Designing a minibinder for an Acidobacteriota acyltransferase

Target acyltransferase: MVLRLNVINAIPDHDCTNEPDSSFLVGYGSVITAEHRIDFTDRVSIGRRSILGGRNSSIWTHNRREGHPVTIGDYAYVGSEIRMAPGASVPDCCIVGIGAVVTRPIEEPWSLIAGVPAKRVRELDDDDRELVFGKTRKDLPDEVESQRSQREQRN

Starting binder: MLTVELTKDGESIEAPADDEEAIRAALKELKVKDPPELEIQSEGGTANANIFLSEDLTLIIKARKRRSR

Folding the sequences together gives this model.
Amino acid sequence: MVLRLNVINAIPDHDCTNEPDSSFLVGYGSVITAEHRIDFTDRVSIGRRSILGGRNSSIWTHNRREGHPVTIGDYAYVGSEIRMAPGASVPDCCIVGIGAVVTRPIEEPWSLIAGVPAKRVRELDDDDRELVFGKTRKDLPDEVESQRSQREQRN
Amino acid sequence: MLTVELTKDGESIEAPADDEEAIRAALKELKVKDPPELEIQSEGGTANANIFLSEDLTLIIKARKRRSR
Repeated sequence: MVLRLNVINAIPDHDCTNEPDSSFLVGYGSVITAEHRIDFTDRVSIGRRSILGGRNSSIWTHNRREGHPVTIGDYAYVGSEIRMAPGASVPDCCIVGIGAVVTRPIEEPWSLIAGVPAKRVRELDDDDRELVFGKTRKDLPDEVESQRSQREQRN
Repeated sequence: MLTVELTKDGESIEAPADDEEAIRAALKELKVKDPPELEIQSEGGTANANIFLSEDLTLIIKARKRRSR
């Protein structure tokens, strides 16, 4: 059985009132697996070294009236079958659980995100961090490492 | 219509999303270290794509703004 491609679409001649930016940005080292649907009528950004994983997730950036960008940060490990609504975001250094429905920005980095509607469930622990960085730790940028250290100090 | 912009080390090459030959040529011109698995088939405002980027490659897909005469 051949793995089906992702469908990536921007609506031509949309009627949005706020002039959306139809662009789909994917940072270096990122992977979009298969059978996802990405509406980029407004901007969709996926950072560096992120995985939109599994299959059958969908991202939507507009309603009948307005475009609202959707962002997936750097080093995001996104599980199967998630939904992101217009204007939703997940932060840097996060895990998004299977089946999550992200309806608004979730901005706190180092988060396990899950549920319907999706929420930050807890901070990533050491095992979670291995899921996110284990194969590529040597490539962590200084700014990500600095944020991680500061959060650990605050505890 | 969709365009693809591929960037490595600050150098960018733009190609039509429906021109597989131009996209392959862009990847060769940029001399990416690890070849990506990047397959894009485009018609109108839709691209059907596999996107597995190498560590040194960034991808942007843009839709042309509306307008016709």

All structures and binding changes here are computed predictions, not measurements.

Trial 1. With the starting binder as the template, could L53T+K62N+K65E boost predicted affinity for the target?

Prediction: No, it likely reduces binding sharply. Binder loop residue L53 rests against target V26 and G29. Threonine keeps the V26 contact and adds hydrogen bonds to the nearby target backbone, but offers less nonpolar surface, which may matter more. Binder G45 and T46 also lose their bonds to target N9. Positions 62 and 65 have little or no target contact.

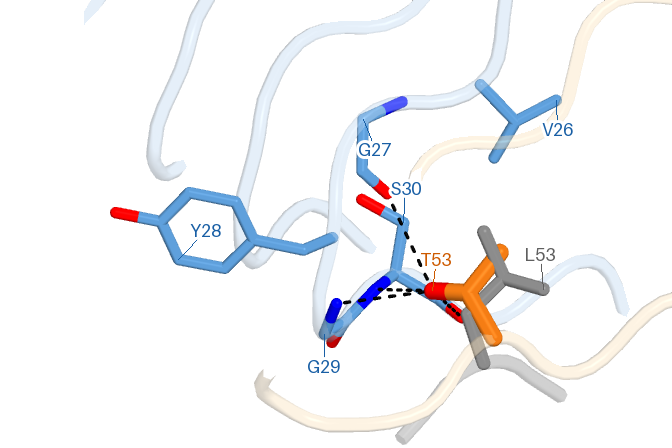
L53T beside target V26 and G27 through S30, with the old side chain gray, the new one orange and the target blue. Each close-up shows one of several predicted models, with close polar atoms joined by dashes; the text counts only contacts that most of the models share.

Trial 2. Does E55D+T58D+A63P strengthen the binder's modelled hold on the target?

Prediction: Yes, it strengthens binding, and this variant becomes the template. The shorter D55 keeps the salt bridge to target R49. Binder T58 only grazes the target, whereas D58 lies against target Y28 and hydrogen-bonds to its backbone, a plausible source of the gain. P63, lacking an amide hydrogen, trades a backbone bond with target S22 for packing there.

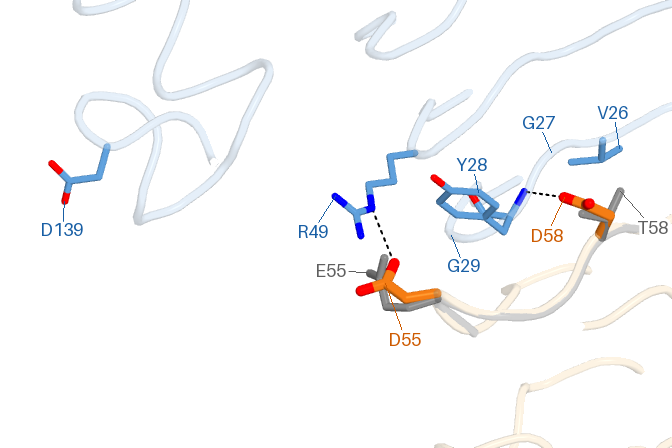
E55D+T58D near target Y28 and R49.

Trial 3. Say whether Q41N+N50A+I60T raises predicted binding.

Prediction: It doesn't; it lowers it greatly. Binder positions 41 and 50 make faint contact at most, before and after. T60 still meets target L25, but a small polar side chain probably covers that leucine less well than isoleucine does. Binder N48 also loses contact with target L5.

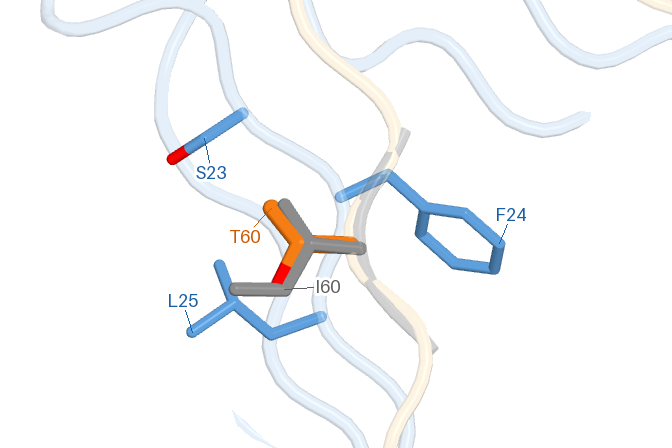
I60T beside target S23, F24 and L25.

Trial 4. Indicate whether G45S+D55I+D58S raises, lowers or preserves computed binding.

Prediction: Lowers it steeply, leaving no reliable bound structure. In the template, binder G45 pairs with the backbone of target A10, D55 with target R49, and D58 with the backbone of target Y28. Isoleucine cannot form a salt bridge and serine may fall short of Y28, so removing the acids is a possible cause.

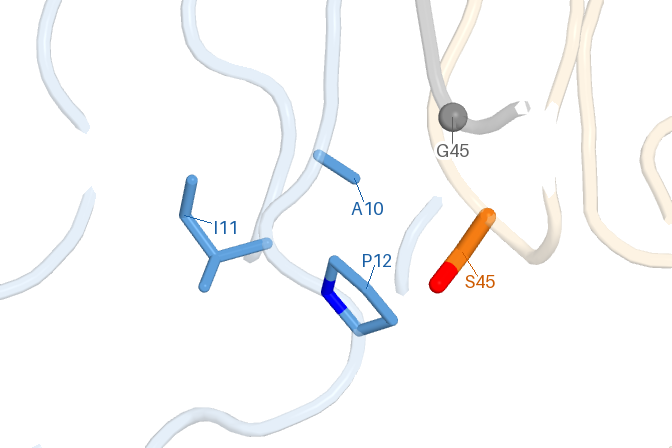
G45S near target A10, I11 and P12.

Trial 5. Is N48R+L53H+D58Y expected to bind better than the template?

Prediction: No, it is a large step backward, and the binder cannot be placed with confidence. Binder N48 normally sits against target L5, L53 against target V26, and D58 against target Y28. The bulkier replacements may crowd these sites, and histidine brings polarity to a nonpolar contact.

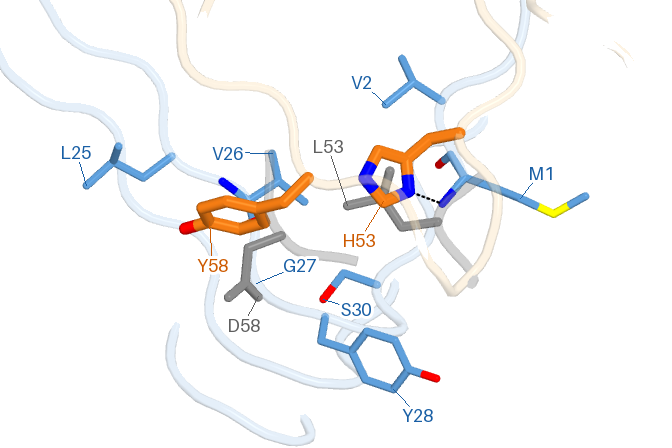
L53H+D58Y near target V26, Y28 and S30.

Trial 6. Could E11K+G45N+S54P boost predicted affinity?

Prediction: Yes, it likely boosts binding, and these changes join the template. N45 keeps glycine's backbone pairing with target A10, adds a side-chain bond to that backbone, bonds to target N9 and touches target P12. P54 retains the backbone bond to target G29 and may stiffen the binder loop. Position 11 stays clear of the target. Elsewhere, binder N50 gains bonds to target N6 and binder Q41 settles against target L5, so the benefit may be shared.

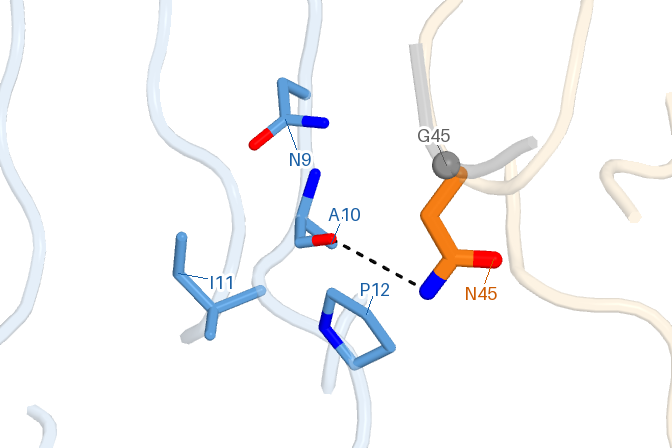
G45N beside target N9 through P12.

Trial 7. Does N48W+A49N+D56Y strengthen the modelled hold?

Prediction: No, binding gets weaker. The new side chains find no new partners: W48 still meets target L5, N49 keeps the backbone bonds to target N6, and Y56 only brushes target Y28. Meanwhile binder N50 loses its bonds to target N6 and binder Q41 leaves target L5, suggesting that the added bulk disturbs its neighbours.

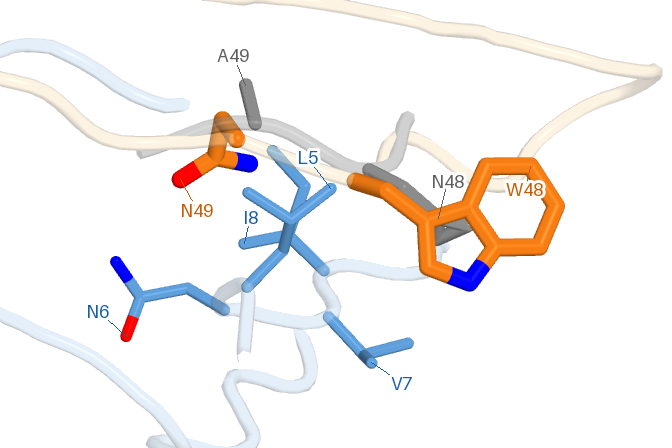
N48W+A49N along target L5 through I8.

Trial 8. Say whether N45F+A49L+N50V raises predicted binding.

Prediction: It doesn't; it lowers it. F45 lies against target A10 and P12, and L49 reaches target I8. However, phenylalanine cannot make asparagine's side-chain bond to the A10 backbone, and V50 gives up the bonds to target N6. The extra nonpolar contact apparently fails to replace these polar links.

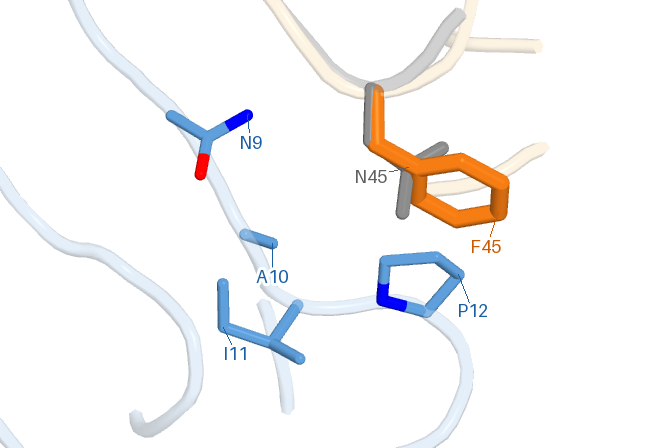
N45F beside target N9 through P12.

Trial 9. Indicate whether A49I+N50R+L53R raises, lowers or preserves computed binding.

Prediction: Lowers it drastically, with no dependable bound arrangement. Template residues A49 and N50 bond to target N6, while L53 covers target V26. Long, charged arginines probably suit these close contacts poorly, and R50 may also be repelled by nearby target R4.

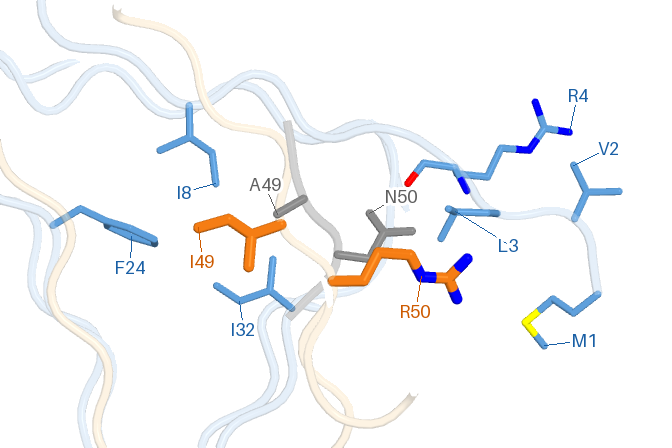
A49I+N50R near target R4, I8, F24 and I32.

Trial 10. Is P54S+D58T+P63K expected to improve on the template?

Prediction: No, it is a step backward. S54 keeps the backbone bond to target G29, but T58 drops the bond to target Y28, and binder N50 lets go of target N6. K63 restores backbone pairing with target S22 and bonds to the backbone of target I11. Those gains seem outweighed by the lost bonds, or by the added flexibility of removing prolines.

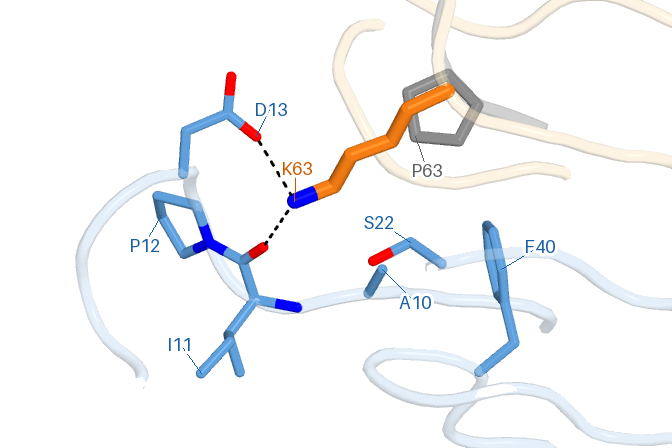
P63K near target I11 and S22.

Trial 11. Could N48Q+F52H+I61F boost predicted affinity?

Prediction: No, binding likely stays level, and the template is kept. Q48 still contacts target L5, and the H52 ring takes over phenylalanine's contact with target V31. F61 preserves the packing and backbone pairing with target F24 and also reaches target I8, while binder N50 loses its bond to the target N6 backbone. These positions appear to tolerate related side chains.

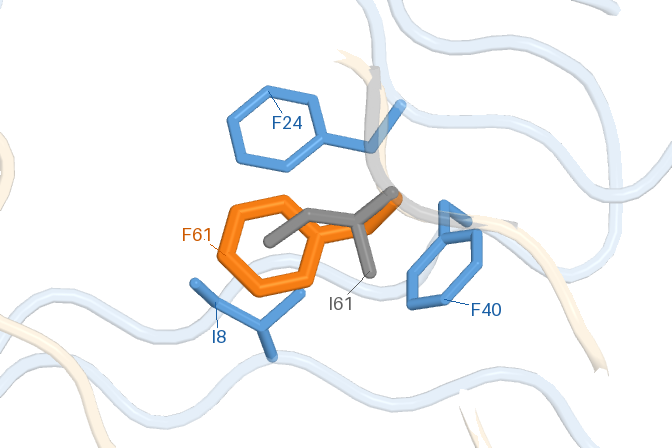
I61F among target I8, F24 and F40.

Trial 12. Does A47G+L53I+P54S strengthen the modelled hold?

Prediction: No, binding gets much weaker. G47 keeps its backbone pairing with target I8, and I53 keeps leucine's contacts while adding target Y28. But S54 loses the bond to target G29, and binder N45 slips from target N9 and P12. Glycine and serine may loosen the binder, and isoleucine's earlier branch may fit less well than leucine's shape.

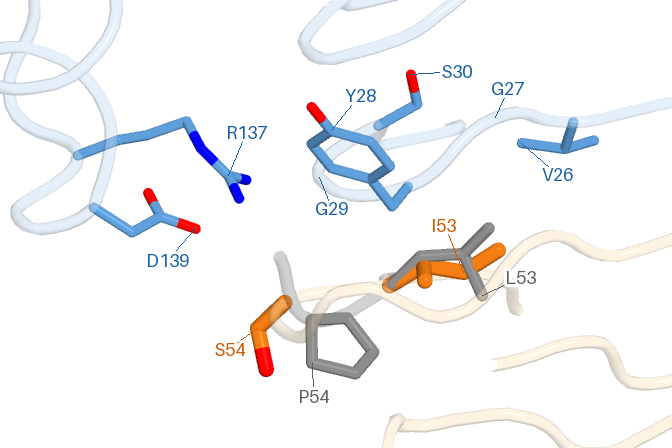
L53I+P54S beside target V26 through S30.

Trial 13. Say whether T46W+A47Y+K62T raises predicted binding.

Prediction: It doesn't; it lowers it greatly. Binder T46 hydrogen-bonds to target N9, whereas W46 spreads across target V7, I8, N9, R37 and W60 without that bond. Y47 also leans on target N9, and T62 keeps lysine's contact with target S23. Binder N45 loses its bonds to target A10, so the large rings may push this end of the strand out of position.

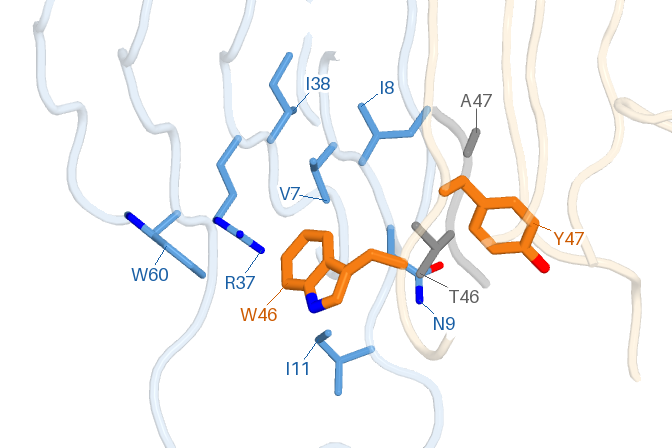
T46W+A47Y near target V7, I8, N9, R37 and W60.

Trial 14. Indicate whether G10N+A47L+I51V raises, lowers or preserves computed binding.

Prediction: Lowers it, though the contacts do not show why. Binder position 10 stays off the interface, L47 adds packing to its backbone pairing with target I8, and the smaller V51 keeps both packing and backbone pairing with target I32.

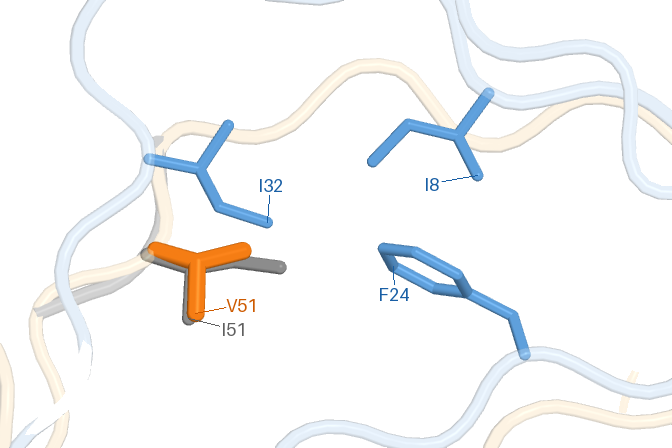
I51V among target I8, F24 and I32.

Trial 15. Is L2I+Q41V+A49V expected to bind better than the template?

Prediction: No, it is a step backward. I2 largely loses leucine's contact with target F40, and V41 does not reach target L5. V49 gains contact with target I8, but binder N50 loses its bonds to target N6. As in trials 7 and 8, a larger residue at 49 accompanies that loss, suggesting alanine fits better.

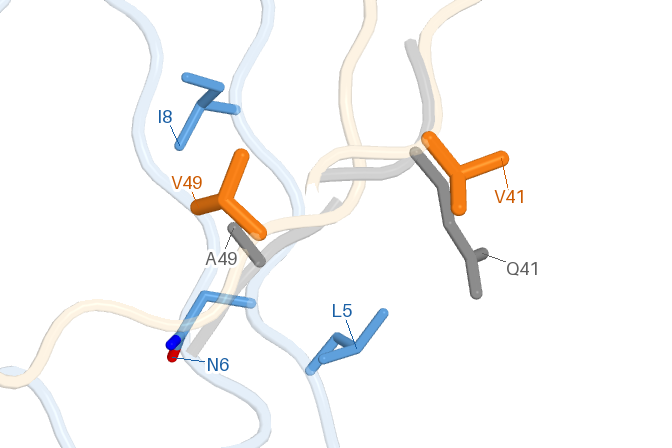
Q41V+A49V near target L5, N6 and I8.

Trial 16. Could L53Q+P54N+I60L boost predicted affinity?

Prediction: No, it likely reduces binding sharply. Polar Q53 abandons target V26 and its backbone bond to target G29, while N54 and L60 keep their contacts with target G29 and L25. Binder N45 also loses its side-chain bond to target A10. Uncovering V26 is a plausible cause.

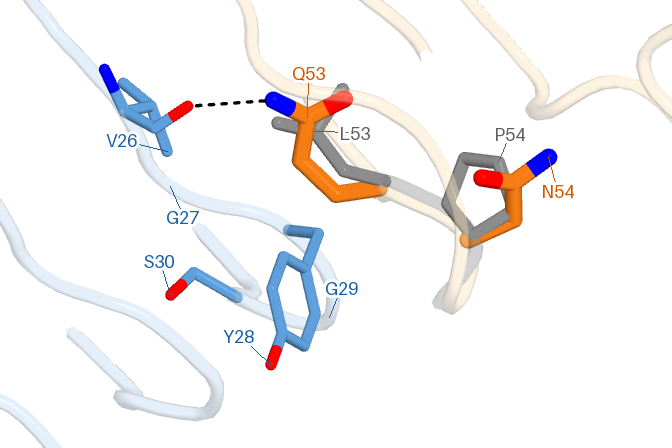
L53Q+P54N beside target V26 through S30.

Trial 17. Does T46F+I51V+I61R strengthen the modelled hold?

Prediction: No, binding gets far weaker, and no trustworthy complex emerges. F46 cannot make threonine's bond to target N9, V51 offers less surface to target I32, and R61 puts a charge where isoleucine meets target F24. V51 is compatible with a bound structure in trial 14, which casts more suspicion on the other changes.

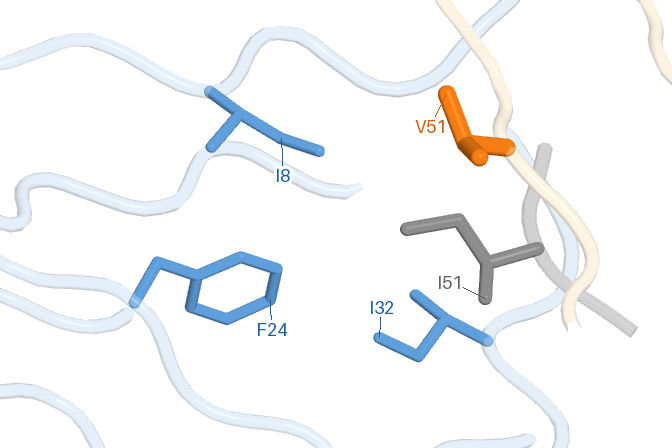
I51V, laid onto the template's pose, near target I8, F24 and I32.

Trial 18. Say whether L2I+T46E+A49I raises predicted binding.

Prediction: It doesn't; it lowers it greatly. E46 forms a salt bridge with target R37 and I49 reaches target I8. However, threonine's bond to target N9 disappears, binder N45 loses its links to target N9 and P12, and I2 hardly reaches target F40. The new charge pair apparently cannot offset these losses.

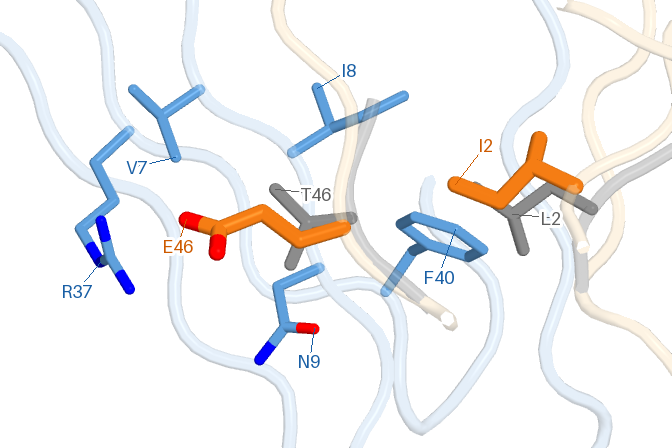
L2I+T46E near target V7, N9, R37 and F40.

The best design is the template from trial 6, carrying E11K+G45N+S54P+E55D+T58D+A63P. It has a confidently modelled interface and is predicted to bind far better than the starting binder.

Final binder: MLTVELTKDGKSIEAPADDEEAIRAALKELKVKDPPELEIQSEGNTANANIFLPDDLDLIIKPRKRRSR

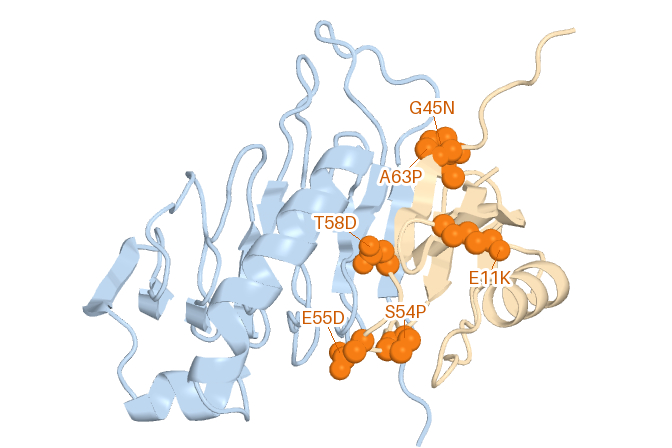
The final complex, with the target pale blue, the binder pale orange and side chains that differ from the start as orange spheres.

The predictions favor a binder that pairs its backbone with the target along N6 to A10, F24 to V26 and G29 to I32. Because changes come in groups, each side-chain preference is an inference. Along the first stretch, these are asparagine at binder 45 and 50 and threonine at 46 for hydrogen bonding, with small alanines at 47 and 49. Nonpolar contact is favored from binder L2 to target F40, I51 to I32, L53 to V26, I60 to L25 and I61 to F24. Aspartates at binder 55 and 58 suit target R49 and the Y28 backbone, and prolines fit at 54 and 63. Related side chains appear tolerable at 48, 52 and 61.

The predictions disfavor replacing binder L53, even with isoleucine, enlarging 46, 47 or 49, removing the acids at 55 and 58, and putting polar or charged groups at 60 and 61. Extra contact tends not to help when it costs the hydrogen bonds to target N6, N9 and A10.